The target is a reactive intermediate/imine deaminase from Microbacteriaceae.

Target sequence: MTGPDRSGRPEAVLRRIPAEAEADALSADAVVVAGTVYSTVIPTDEHDELAGSTIESQAEQAIANLDAVLRSAGSDLASIAHLTIHLTDISRDRAGFNAVYREWFPSDRVPVRCAVGVAALARPGMLVELTAIAAVTAPSGR

Starting minibinder: TLARFKRELARLVDAGDEEAAEELIDEYLDTHPDFVTKYFRRYYANNPNSPFYKAYRAVMERRARQ

Here is the predicted structure of the unmutated complex.
């Protein structure tokens, strides 16, 4: 007998966003499991192109993309537990990123966060990528 | 821009301003129709009770009657 949980607890269920993967997809936009949302976003615009060449334009787009995907999962920016900020040039771009960040994250609702410099990101000219772990806020609180 | 669309839509939905949310979606359907429809299908097709999706559906139903 395998899996003899007499408490009747279900096995872990992952909910993917989108629910149906596109052909050749390597990642979901978000995964929800046990009331927790996992997501990573890049600063792509309506044309699937990087949003400008400055850290300010890319940060604005990446944070907006993150809030949108989190809200589709029943979460939002205020519900982020942990945020990792990957910068291709942290010494140049940390201050510009933080200036945009403050417009989106009021001081009484900030996540645990880590900003790291990385050698490169997946697209040429991409300055920032965001990884978030967030709580589902509406129905998970049951 | 798309960042502005996402930020403003979230603000209007949070405020409960359904009419303004619909007007914003309607405006962006005029300028970026393929993106807007793909965005709502991708993120909200399986979440019909979301106020985001309800606003989108109201606009699409109104447009279908025109």
């Amino acid at each position: 007998m395998t899996g003899p949980d007499r408490s009747g607890r279900p096995e872990a269920v992952l909910r993917r966003i989108p629910a149906e993967a596109e052909a050749d997809a390597l990642s979901a936009d978000a995964v929800v499991v046990a009331g927790t949302v996992y997501s990573t976003v890049i600063p792509t615009d309506e044309h699937d192109e990087l949003a400008g060449s400055t850290i300010e334009s890319q940060a604005e787009q990446a944070i907006a993309n993150l809030d949108a995907v989190l809200r589709s999962a029943g979460s939002d920016l205020a519900s982020i537990a942990h945020l990792t900020i990957h910068l291709t040039d942290i010494s140049r771009d940390r201050a510009g990123f933080n200036a945009v960040y403050r417009e989106w994250f009021p001081s009484d609702r900030v996540p645990v966060r880590c900003a790291v410099g990385v050698a490169a990101l997946a697209r040429p000219g991409m300055l920032v990528e965001l990884t978030a772990i967030a709580a589902v806020t509406a129905p998970s609180g049951r | 821009t798309l960042a502005r669309f996402k930020r403003e839509l979230a603000r209007l939905v949070d405020a409960g301003d359904e009419e303004a949310a619909e007007e914003l979606i309607d405006e962006y359907l005029d300028t970026h129709p393929d993106f807007v429809t793909k965005y709502f299908r991708r993120y909200y097709a399986n979440n019909p009770n979301s106020p985001f999706y309800k606003a989108y559906r109201a606009v699409m139903e109104r447009r279908a009657r025109q």

Every structure and every effect on binding described here comes from computer prediction, and none has been measured.

## Round 1: A3Y

A3, in the binder's first helix, rests against the target's E60 and Q61. What happens when it becomes tyrosine? The design ranks lower and has no reliable docked position. A large ring may be hard to fit where the helices lie close together.

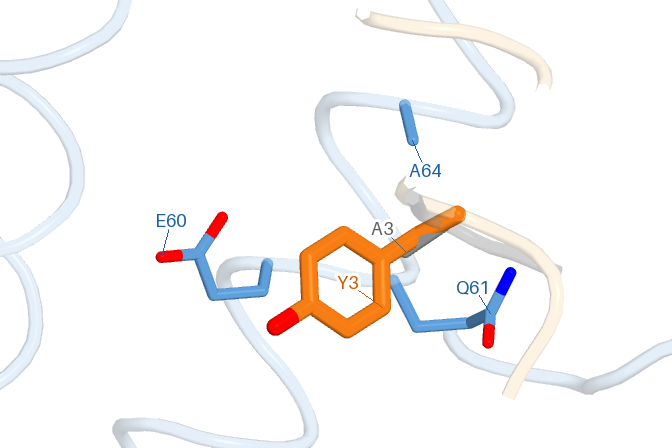
A3Y near E60, Q61 and A64, with the old side chain gray, the new one orange and target residues blue. Dashes in these pictures mark polar contacts in a single prediction; the description keeps to bonds found in a majority of the models.

## Round 2: A10M

Further along that helix, A10 lies against the target's R71. How does methionine fare here? It is predicted to destabilize the complex greatly. The binder's placement becomes uncertain, perhaps because even a flexible side chain needs more room than R71 leaves.

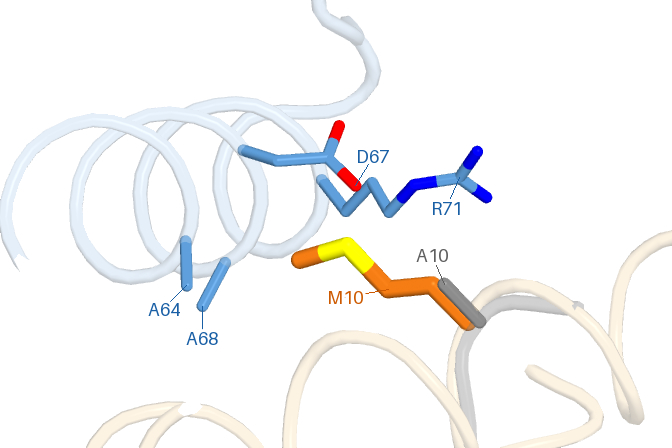
A10M laid onto the earlier design's pose, with target residues A64, D67, A68 and R71.

## Round 3: Y43W

Y43, in the binder's third helix, sits among the target's I17, D29, V69 and S72 and hydrogen bonds to D29. What does tryptophan do in its place? The variant is expected to be a much weaker binder, and no dependable arrangement emerges. Tryptophan is bulkier and lacks the hydroxyl, so both fit and hydrogen bonding probably suffer.

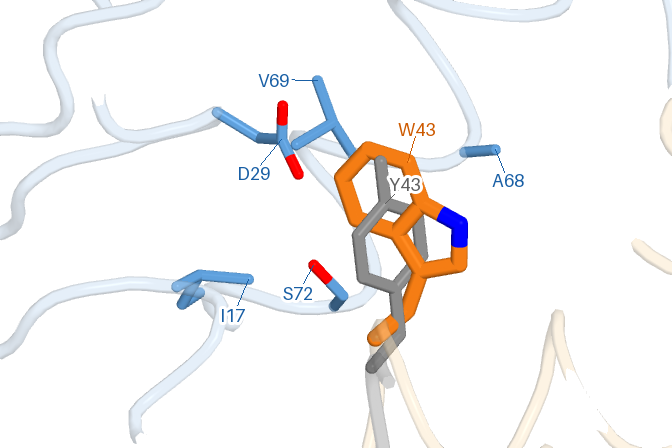
Y43W among target residues I17, D29, A68, V69 and S72.

## Round 4: A10T

Back at the binder's A10, against target R71, what about the more compact threonine? This design ranks far lower, with its docking unresolved. Threonine branches next to the backbone, which could both crowd the contact and weaken the helix.

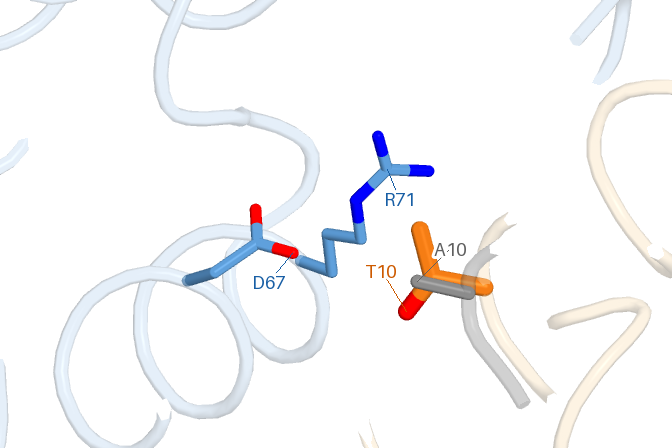
A10T beside target residues D67 and R71.

## Round 5: A10D+F35H

The binder's A10 touches target R71, and F35 in its third helix touches target E46. What follows when both become polar? The pair is expected to reduce affinity sharply. Aspartate might in principle pair with R71, but no trustworthy structure shows this, and the two substitutions cannot be judged separately.

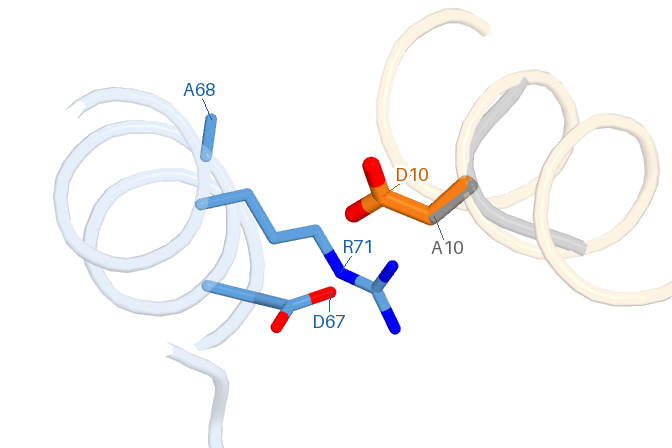
A10D laid onto the earlier design's pose, with target residues D67, A68 and R71.

## Round 6: L2H

Near the binder's N-terminus, L2 leans on the target's loop residues D45 and E46. How does histidine compare? It is predicted to bind far more weakly. The complex loses its defined geometry, suggesting that leucine's nonpolar shape matters even beside acidic residues.

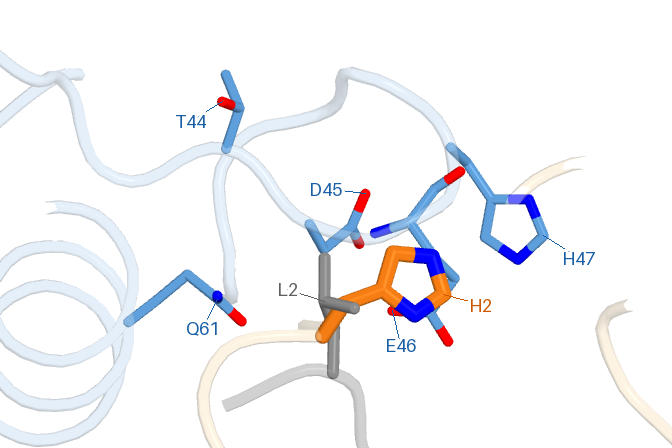
L2H laid onto the earlier design's pose, with target residues T44, D45, E46, H47 and Q61.

## Round 7: K6L

K6, in the binder's first helix, covers the target's A64 and A68 and hydrogen bonds to N65. What comes of trading it for leucine? K6L is predicted to stabilize the complex greatly and enters the working design. L6 keeps the alanine contacts and gives up the hydrogen bond. Alanines offer a nonpolar surface, which leucine probably covers without the cost of partly burying a charge.

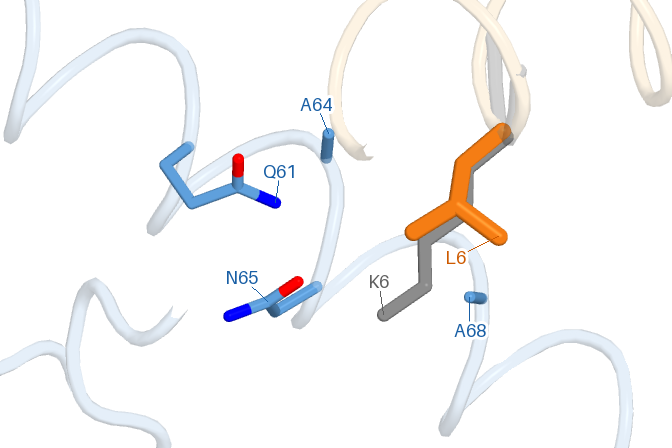
K6L facing target residues Q61, A64, N65 and A68.

## Round 8: A10Q+Y28K

The binder's A10 meets target R71, while Y28, in its second helix, only grazes target E46. Where do glutamine and lysine leave the design? Far below the working design in rank, and without a credible binding position. Crowding at position 10 would fit earlier rounds, though Y28K may contribute.

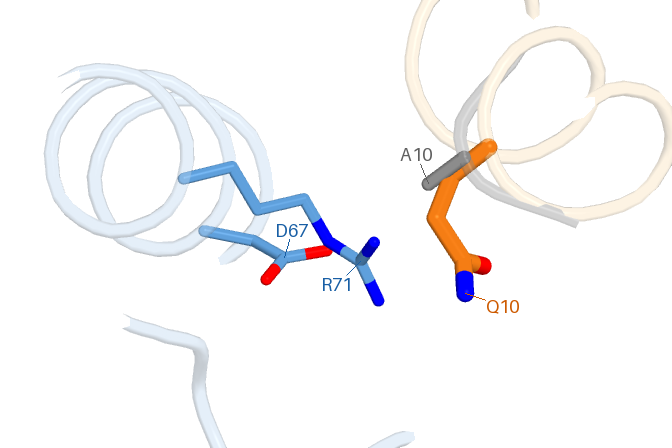
A10Q beside target residues D67 and R71.

## Round 9: D14Y

D14, in the binder's first helix, forms a salt bridge with the target's R71. What is the effect of tyrosine? A large drop in affinity is expected. The docking is too uncertain to read new contacts, but losing the charge that complements R71 is a plausible cause.

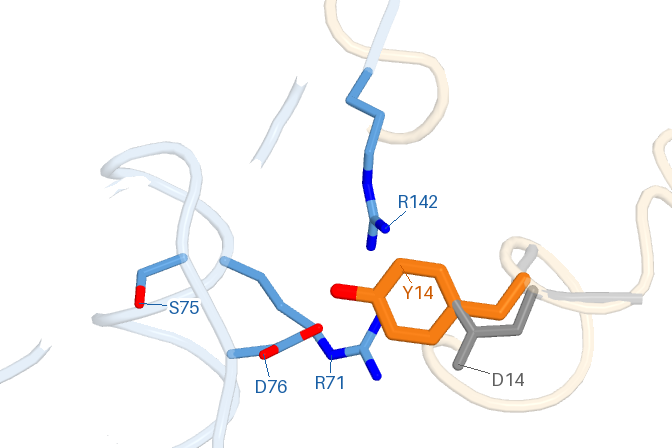
D14Y laid onto the earlier design's pose, with target residues R71, S75, D76 and R142.

## Round 10: T1V+R7S

The binder's T1 has no lasting target contact. Its R7 forms a salt bridge with target E60, hydrogen bonds to the E103 backbone and lies on W104. How do valine and serine do? Together they are predicted to destabilize the complex severely.

S7 retains only W104. V1 now touches target E46, which gains a hydrogen bond from the binder's L2 backbone and loses one from its H32. Arginine's missing polar contacts are a likely cause, although neither substitution is isolated.

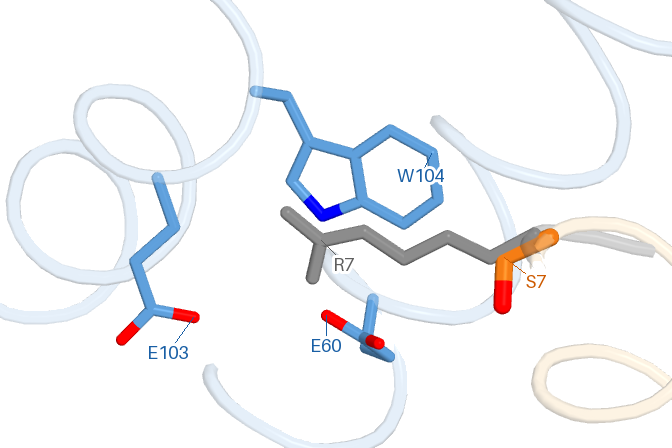
R7S near target residues E60, E103 and W104.

## Round 11: R7H+D14I

The binder's R7 and D14 form salt bridges with target E60 and R71, respectively. What if they become histidine and isoleucine? The design is expected to be a far weaker binder. H7 still touches W104 and I14 touches R71, but the salt bridges disappear, as do the hydrogen bonds from position 7 to target E103 and from binder N47 to the target's S72 backbone. Contact alone seems a poor replacement for charge pairing.

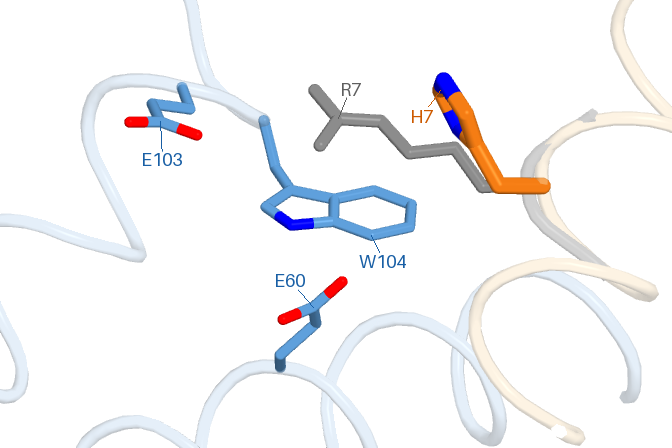
R7H near target residues E60, E103 and W104.

## Round 12: Y28D

The binder's Y28 just brushes target E46. What does aspartate change? The variant ranks lower. D28 makes no lasting target contact, and the binder's N47 loses its bond to target S72. An acid near E46 may be repelled, or the ring may have been supporting the binder's fold.

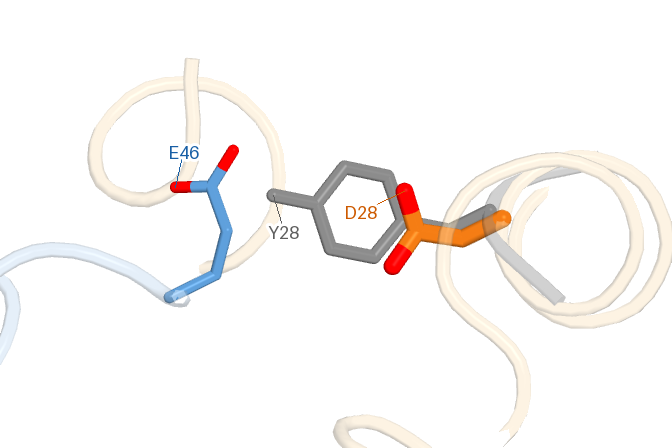
Y28D near target residue E46.

## Round 13: F35W

The binder's F35 rests on target E46. How is tryptophan received? It is expected to enhance affinity, and the working design now carries K6L+F35W. W35 stays on E46, the binder's Y28 gains a hydrogen bond to that glutamate, and the bond from binder N47 to target S72 is lost. The broader ring may cover E46 better or help position Y28.

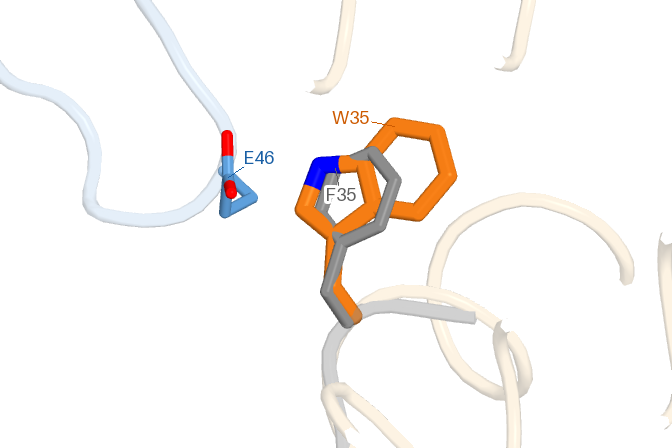
F35W against target residue E46.

## Round 14: L6Q

The binder's L6 covers target A64 and A68. What does polar glutamine bring? The design is predicted to bind much more weakly. Q6 touches both alanines and hydrogen bonds to target D67, and the N47 bond returns. However, the binder's A3, R7 and Y28 lose hydrogen bonds to target Q61, E103 and E46, respectively. As with lysine, a polar tip seems to suit this patch less well than leucine.

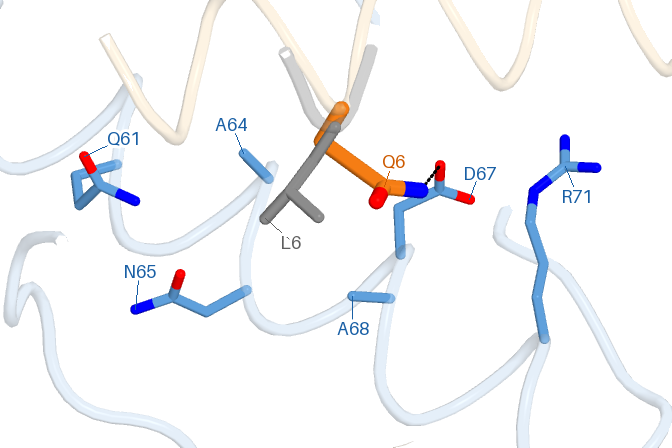
L6Q facing target residues Q61, A64, N65, D67, A68 and R71.

## Round 15: A3H

The binder's A3 contacts target E60 and Q61, and its backbone hydrogen bonds to Q61. How does histidine rank? Lower than alanine. H3 keeps these contacts, and the binder's L2 backbone adds a bond to target E46, so the contacts do not explain the decline. Taken with tyrosine, the result hints at a preference for a small side chain.

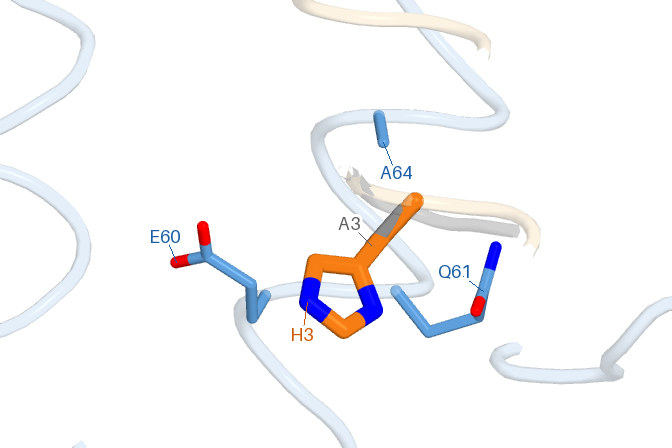
A3H near target residues E60, Q61 and A64.

## Round 16: T1S+T31E

Neither T1 at the binder's tip nor T31 in its second helix holds a steady target contact. What comes of changing both? The design is predicted to bind more tightly, and both substitutions join the working design. Neither new residue engages the target steadily, though binder N47 regains its bond to the target's S72 backbone. That bond has not consistently tracked rank, so the gain remains unexplained and cannot be assigned to either substitution.

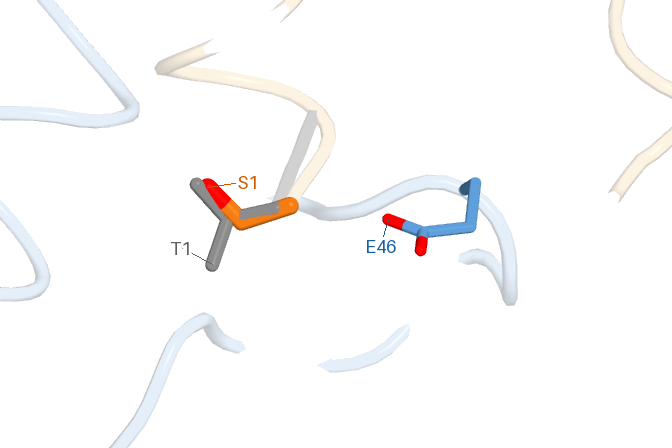
T1S near target residue E46.

## Round 17: L2G+Y43F

The binder's L2 now touches target D45, E46 and Q61, while Y43 nestles among I17, D29, V69 and S72, hydrogen bonding to D29. What happens when both are trimmed? Predicted affinity falls steeply. G2 offers only a backbone bond to E46. F43 keeps its neighbors but cannot hydrogen bond to D29, and the N47 bond also goes. Lost leucine packing, the missing hydroxyl or both could be responsible.

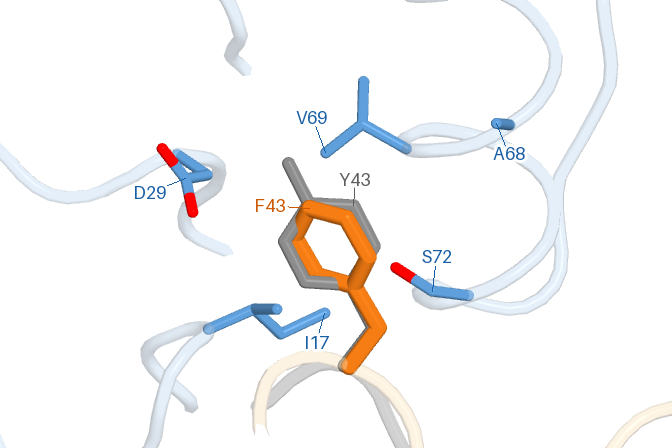
Y43F among target residues I17, D29, A68, V69 and S72.

## Round 18: A10P

The binder's A10 still lies against target R71. How does proline fare? It ranks far lower. P10 touches R71, but binder N47 loses its bond to target S72. Proline cannot donate a backbone hydrogen bond and probably distorts the helix.

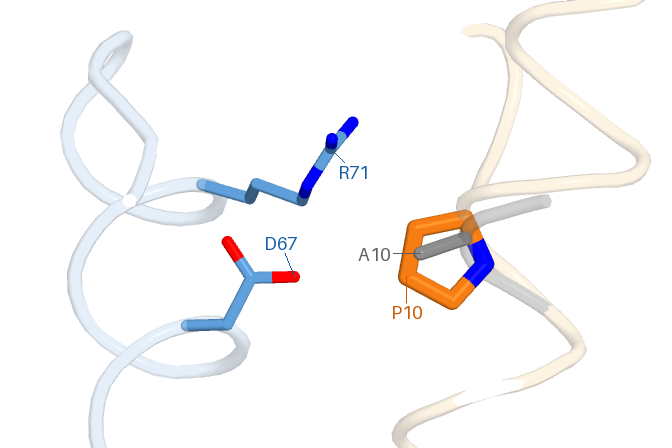
A10P beside target residues D67 and R71.

## What the target wants

The best design carries T1S+K6L+T31E+F35W. It ranks far above the start, with a confidently predicted interface.

Final sequence: SLARFLRELARLVDAGDEEAAEELIDEYLDEHPDWVTKYFRRYYANNPNSPFYKAYRAVMERRARQ

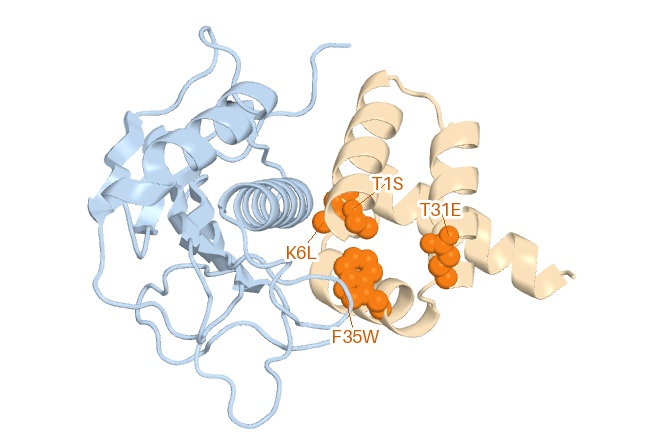
The final complex, with the target pale blue, the binder pale orange and the side chains that differ from the start as orange spheres.

Along the binder's first helix, the predictions favor leucine at 6 over the target's A64 and A68, leucine at 2 against D45, E46 and Q61, and small alanines at 3 and 10. They also favor keeping R7 and D14 as charge partners for target E60 and R71, although R7 is only ever changed alongside another residue.

Beyond that helix, they favor tryptophan at 35 against target E46, with the binder's Y28 and H32 nearby, and tyrosine at 43, whose hydroxyl reaches target D29. The binder's R42, Y44, N47 and F52 also contact the target but are untested. S1 and E31 are favored as a pair, for unclear reasons.

The changes to avoid, by these predictions, are rings at 3, polar side chains at 6, added bulk or proline at 10, an acid at 28, tryptophan at 43 and removal of the salt bridges.